Target, the Bacillus spore coat protein CotP: MDLVKMRKWLEITNEYKQNDFWTNVLKYKAPEQFFNTNTYTLVYDFYQDEEDNFIIVEMPGVYEEELTIRLLSKTQLLIKGTITPVFPAEMEVLRERYYGEIERIIQLPEATESHLLQIQLLNGLLHISYPRQVGTIAFNKGL

Starting antibody Fv, numbered sequentially along each chain: VH: EVQLQQSGPELVQPGASVKISCKTSGYNATYIVVHWVKQSHGKSLEWIGGIKMDRGTVSYKQSFKDKATLTVDKSSSTAYMELNSLTSEDSAVYYCATKRDGYWGQGTLVTVSA VL: DILLTQSPAILSVSPGERVSFSCRASQSVDFFLHWFQQRINGSPRLLIEYAVLLASGIPSRFSGSGSGTDFTLTINSVESEDIADYYCQQRDNFRFTFGSGTKLEIK

All structures and binding effects described here are computed predictions, not measurements.

## Variant 1

Light-chain F31 rests against target L72, Q76 and I105. What is the verdict on F31→L?

Prediction: Neutral, so the starting design remains the parent sequence. Leucine reaches the same residues, suggesting that this patch does not require an aromatic ring.

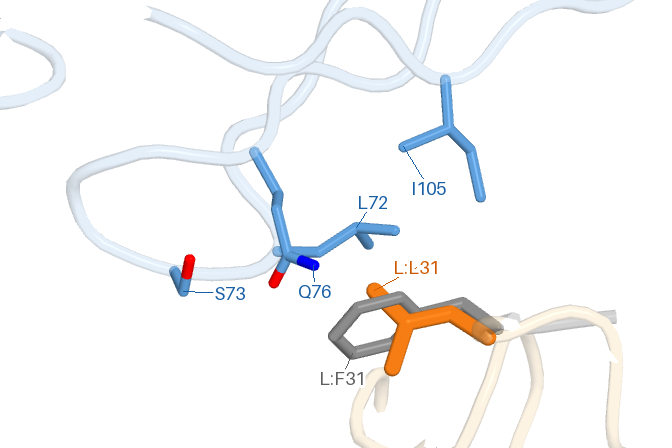
Light-chain F31→L near target L72, Q76 and I105, with the old side chain gray, the new one orange and target residues blue. Only one of the repeated predictions is pictured each time, with dashes for its possible hydrogen bonds; some don't hold up in repeat predictions, and the text doesn't count them.

## Variant 2

Heavy-chain K52 hydrogen-bonds to the backbone of target Y99. Does the K52→Q variant hold on as well as the parent sequence?

Prediction: Yes, about as well, and the swap is not kept. Glutamine bonds to target T37 instead, plausibly an even trade.

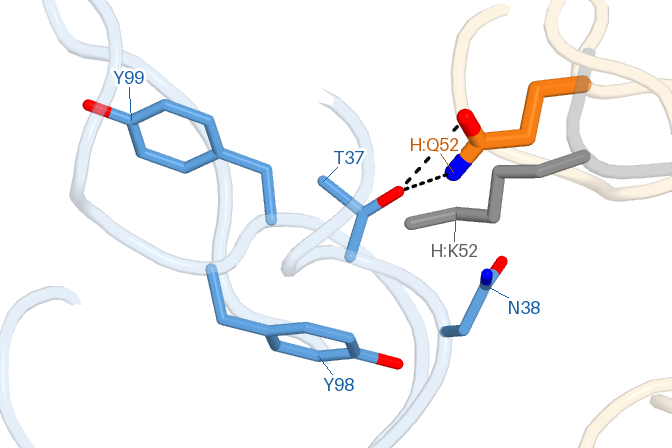
Heavy-chain K52→Q near target T37 and Y99.

## Variant 3

Is binding worse or better when heavy-chain K52→D replaces that same lysine, the partner of target Y99's backbone?

Prediction: Better, and this becomes the parent sequence. Aspartate makes no lasting contact, the antibody shifts, and heavy-chain R55 stops pressing against target R95. Since glutamine brings no gain, the negative charge may be what helps, perhaps by easing repulsion between those arginines.

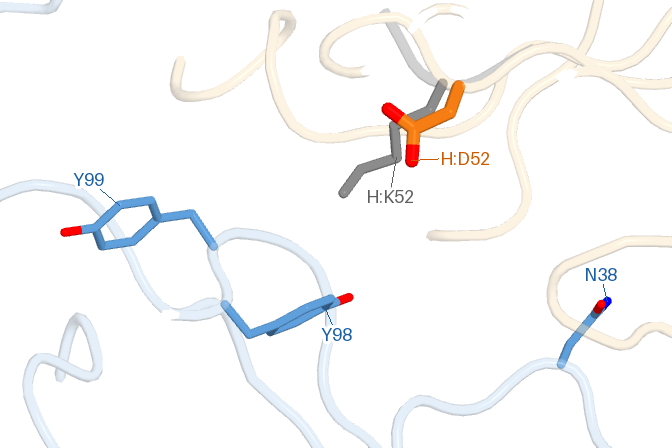
Heavy-chain K52→D near target N38, Y98 and Y99.

## Variant 4

Light-chain L53, in CDR-L2, lies against target R70 and L72. How does L53→V fare against the parent sequence?

Prediction: It fares worse, so leucine stays. Valine only grazes those residues, and the pose shifts. The shorter reach probably costs more than a new hydrogen bond between light-chain D30 and target Q76 repays.

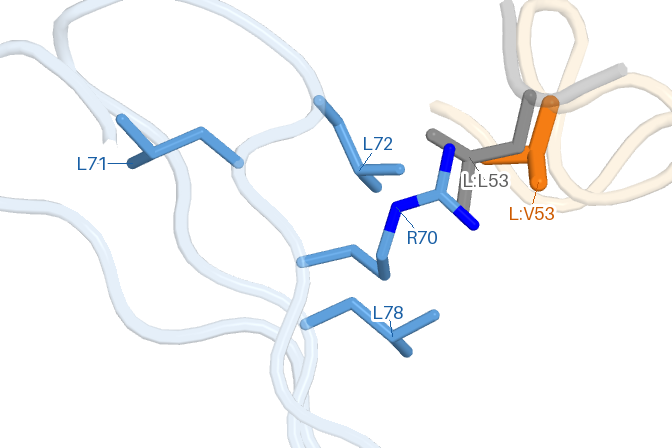
Light-chain L53→V near target R70 and L72.

## Variant 5

Heavy-chain R55 leans on target Y98, light-chain D30 brushes target Q76 and I105, and light-chain R95 has no regular partner. What is the verdict on heavy-chain R55→K with light-chain D30→R and R95→K?

Prediction: Strongly detrimental, and all are discarded. The antibody cannot be placed reliably, so no contacts explain the loss and no single swap can be blamed.

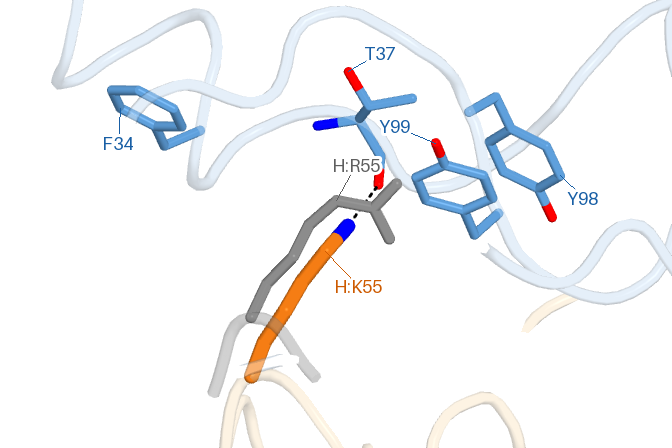
Heavy-chain R55→K near target Y98 and Y99.

## Variant 6

Light-chain D92, in CDR-L3, makes no consistent contact with the target. Does D92→E hold on as well as the parent sequence?

Prediction: Yes, about as well, and aspartate stays. Glutamate also finds no partner, so lengthening the side chain at the same charge probably changes little.

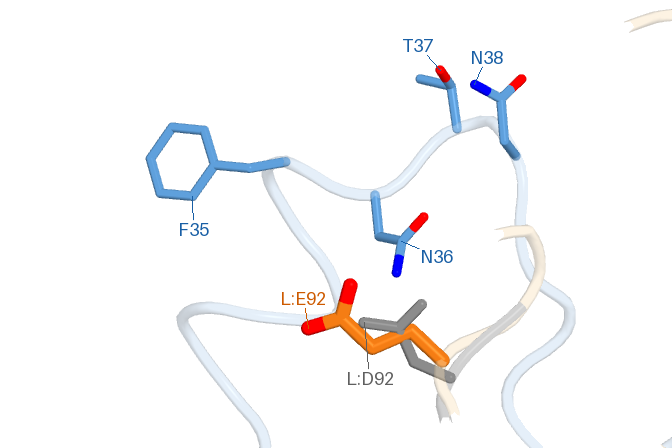
Light-chain D92→E near target F35, N36, T37 and N38.

## Variant 7

Light-chain E49, a framework residue, forms a salt bridge with target K80. How does E49→G fare?

Prediction: It fares far worse and is dropped. No dependable binding pose emerges. Glycine cannot form the salt bridge, which suggests that this charge pair anchors the interface, although added backbone flexibility could also matter.

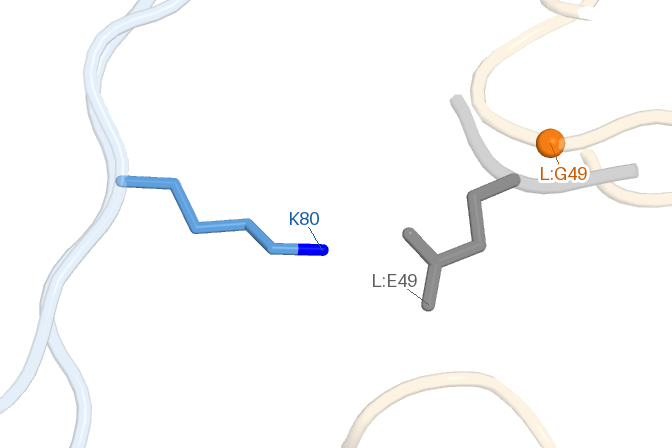
Light-chain E49→G near target K80.

## Variant 8

Light-chain Y50 nestles against target L72, L78 and K80 and hydrogen-bonds to target E103. Is binding worse or better with Y50→V?

Prediction: Far worse, so tyrosine stays. The antibody's position becomes uncertain. Valine lacks both the broad ring and the hydroxyl, so it probably serves neither the nonpolar patch nor the glutamate beside it.

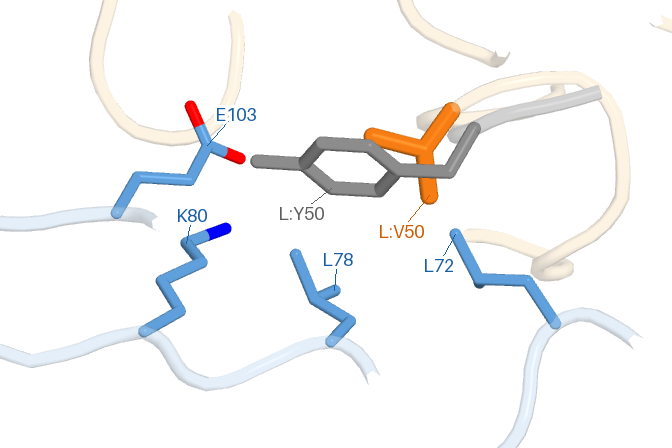
Light-chain Y50→V near target L72, L78, K80 and E103.

## Variant 9

Light-chain V52 sits against target L72. What is the verdict on V52→L?

Prediction: Detrimental, and valine stays. Leucine still meets target L72, while heavy-chain R55 gains contact with target R95 and light-chain F31 with target I105. These contacts do not clearly explain the loss, though bringing the arginines together may be unfavorable.

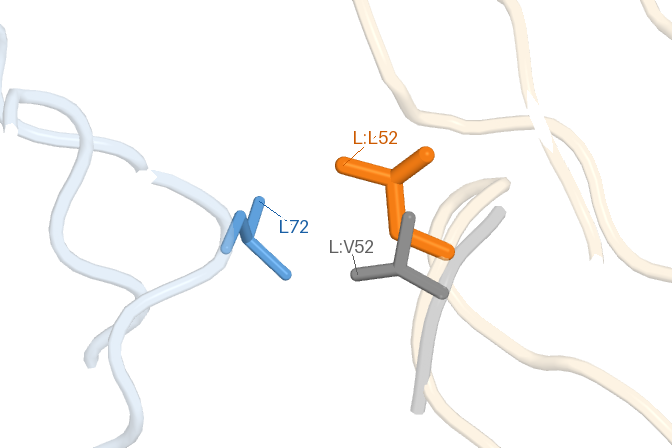
Light-chain V52→L near target L72.

## Variant 10

Light-chain F32 covers target E103 and I105, light-chain L53 meets target R70 and L72, and light-chain D92 has no stable partner. Does a variant with F32→E, L53→E and D92→H hold on as well as before?

Prediction: No, it holds on far less well and is discarded. No reliable pose is found. The glutamates put charge where nonpolar side chains fit, and one may repel target E103, but the swaps' effects cannot be separated.

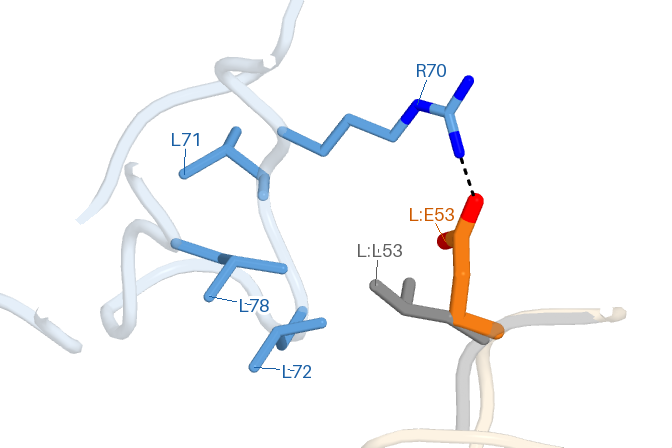
Light-chain L53→E near target R70 and L72.

## Variant 11

Heavy-chain R100, in CDR-H3, forms a salt bridge with target E66, hydrogen-bonds to target T82, and meets target E101 through packing and a backbone hydrogen bond. How does R100→L fare?

Prediction: It fares better and becomes the parent sequence. Leucine lies against target E101 and E103 and makes a backbone hydrogen bond with target K80. Fitting against the glutamates' carbon stems may seat the loop well enough to outweigh the lost polar contacts.

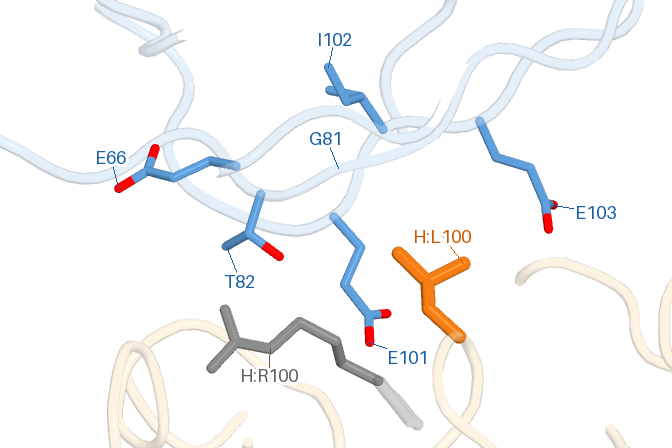
Heavy-chain R100→L near target E66, T82, E101 and E103.

## Variant 12

Heavy-chain N28 contacts target T82 and T84, light-chain D30 skims target Q76 and I105, and light-chain F32 covers target E103 and I105. Is binding worse or better with N28→Y, D30→E and F32→G together?

Prediction: Neither, and the parent sequence stands. Tyrosine keeps the threonine contacts, the new glutamate and glycine make no lasting contact, and light-chain F31 gains target S73. The lost phenylalanine ring may be dispensable, or the other swaps may compensate.

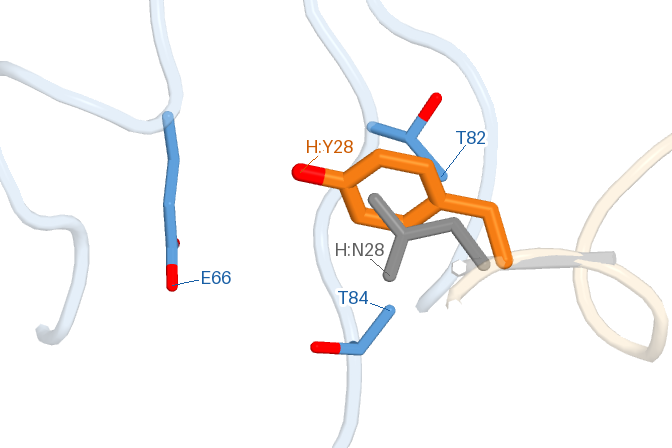
Heavy-chain N28→Y near target E66, T82 and T84.

## Variant 13

Heavy-chain I32, in CDR-H1, only just reaches target E101. What is the verdict on I32→M?

Prediction: Neutral, and isoleucine stays. Methionine's contact is equally faint, suggesting a peripheral position. Heavy-chain L100 loses its backbone bond with target K80 and its contact with target E103, at no evident cost.

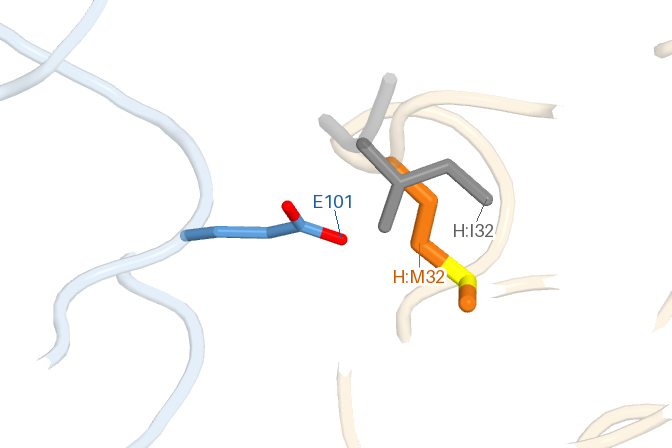
Heavy-chain I32→M near target E101.

## Variant 14

Heavy-chain Y27 grazes target E66 and T84, heavy-chain Y31 rests on target P85 and Y99, and light-chain F31 meets target L72 and Q76. With heavy-chain Y27→F and Y31→L plus light-chain F31→L, does the antibody hold on as well?

Prediction: No, it holds on less well, and none is kept. Heavy-chain F27 loses touch, heavy-chain L31 keeps its partners and adds target G100, and light-chain L31 trades target L72 for I105. Heavy-chain N28 leaves target T82, while heavy-chain R55 meets target R95 and forms a salt bridge with target E92. The light-chain swap is neutral alone in variant 1, which hints that one or both tyrosines matter.

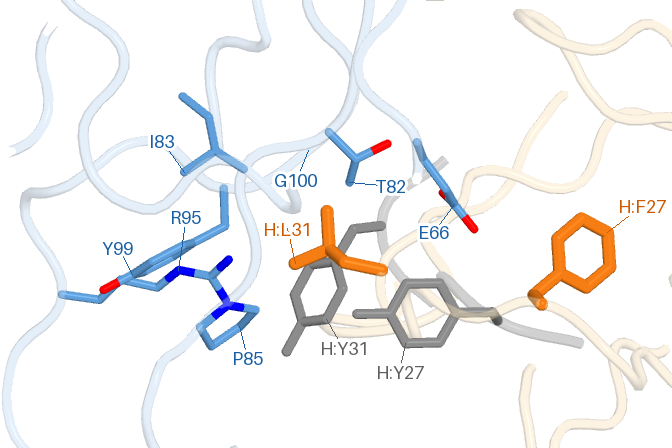
Heavy-chain Y31→L and Y27→F near target E66, P85, Y99 and G100.

## Variant 15

Light-chain N93 lightly touches target T37 and T39. How does N93→A fare?

Prediction: It fares about equally and is not adopted. Alanine still brushes target T39, so the amide probably contributes little.

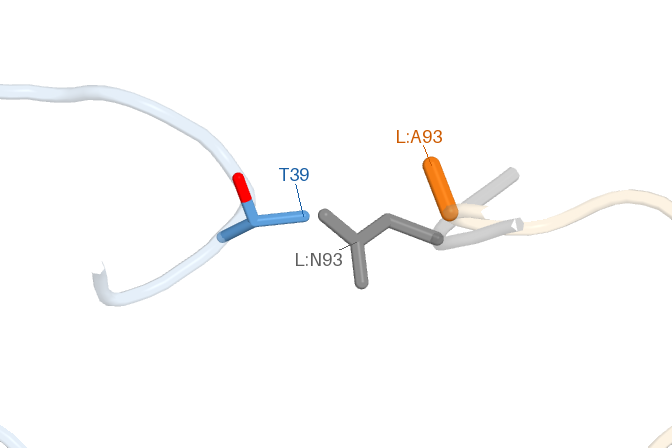
Light-chain N93→A near target T39.

## Variant 16

Heavy-chain V33 skims target T37 and E101, heavy-chain K99 forms a salt bridge with target E103, and light-chain F96 has no persistent contact. Is binding worse or better with V33→T, K99→R and F96→W together?

Prediction: Better, and all three are carried forward. Threonine sits against target E101 with side-chain and backbone hydrogen bonds, arginine forms salt bridges with target E101 and E103, and tryptophan finds no steady partner. Fuller pairing of the acidic patch is the likely reason, although no swap is tested alone.

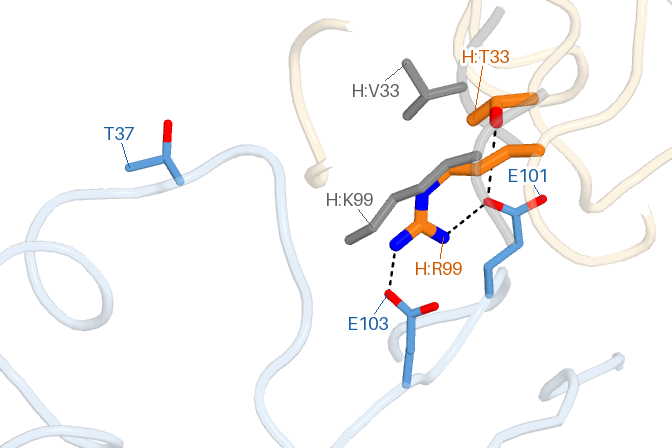
Heavy-chain K99→R and V33→T near target T37, E101 and E103.

## What CotP wants from a binder

The best design overall carries heavy-chain V33→T, K52→D, K99→R and R100→L, plus light-chain F96→W. It is predicted to bind far better than the start, with moderate confidence in its modelled interface.

Final sequence: VH: EVQLQQSGPELVQPGASVKISCKTSGYNATYITVHWVKQSHGKSLEWIGGIDMDRGTVSYKQSFKDKATLTVDKSSSTAYMELNSLTSEDSAVYYCATRLDGYWGQGTLVTVSA VL: DILLTQSPAILSVSPGERVSFSCRASQSVDFFLHWFQQRINGSPRLLIEYAVLLASGIPSRFSGSGSGTDFTLTINSVESEDIADYYCQQRDNFRWTFGSGTKLEIK

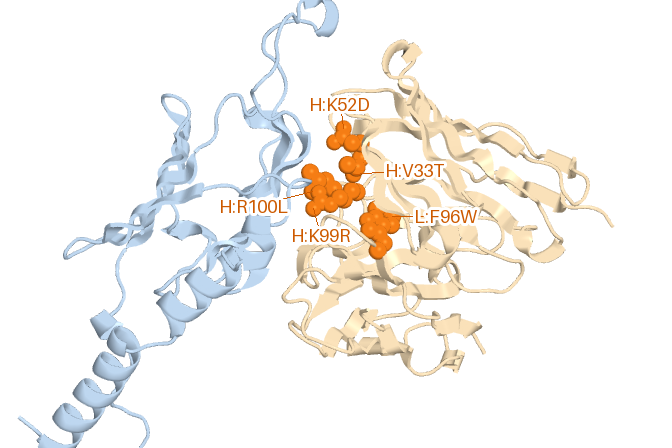
The final complex, with the target pale blue, the antibody pale orange and side chains that differ from the start as orange spheres.

In the light chain, the predictions favor an acid at 49 facing target K80 and a tyrosine at 50 spanning target L72, L78, K80 and E103. Around target L72, nonpolar size appears to matter, with valine preferred at light-chain 52 and leucine at 53.

In the heavy chain, they favor aspartate at 52 and leucine at 100, the latter lying against target E101 and E103. A hydroxyl at heavy-chain 33 and arginine at 99 appear to suit that acidic patch, though they are supported only as a group with light-chain W96.

The predictions tolerate leucine at light-chain 31, glutamate at 92 and alanine at 93, without gain. They argue against stripping down light-chain E49 or Y50, shortening light-chain L53 or enlarging light-chain V52. Less certainly, they also disfavor placing acids at light-chain 32 and 53, or replacing heavy-chain Y27 and Y31 together.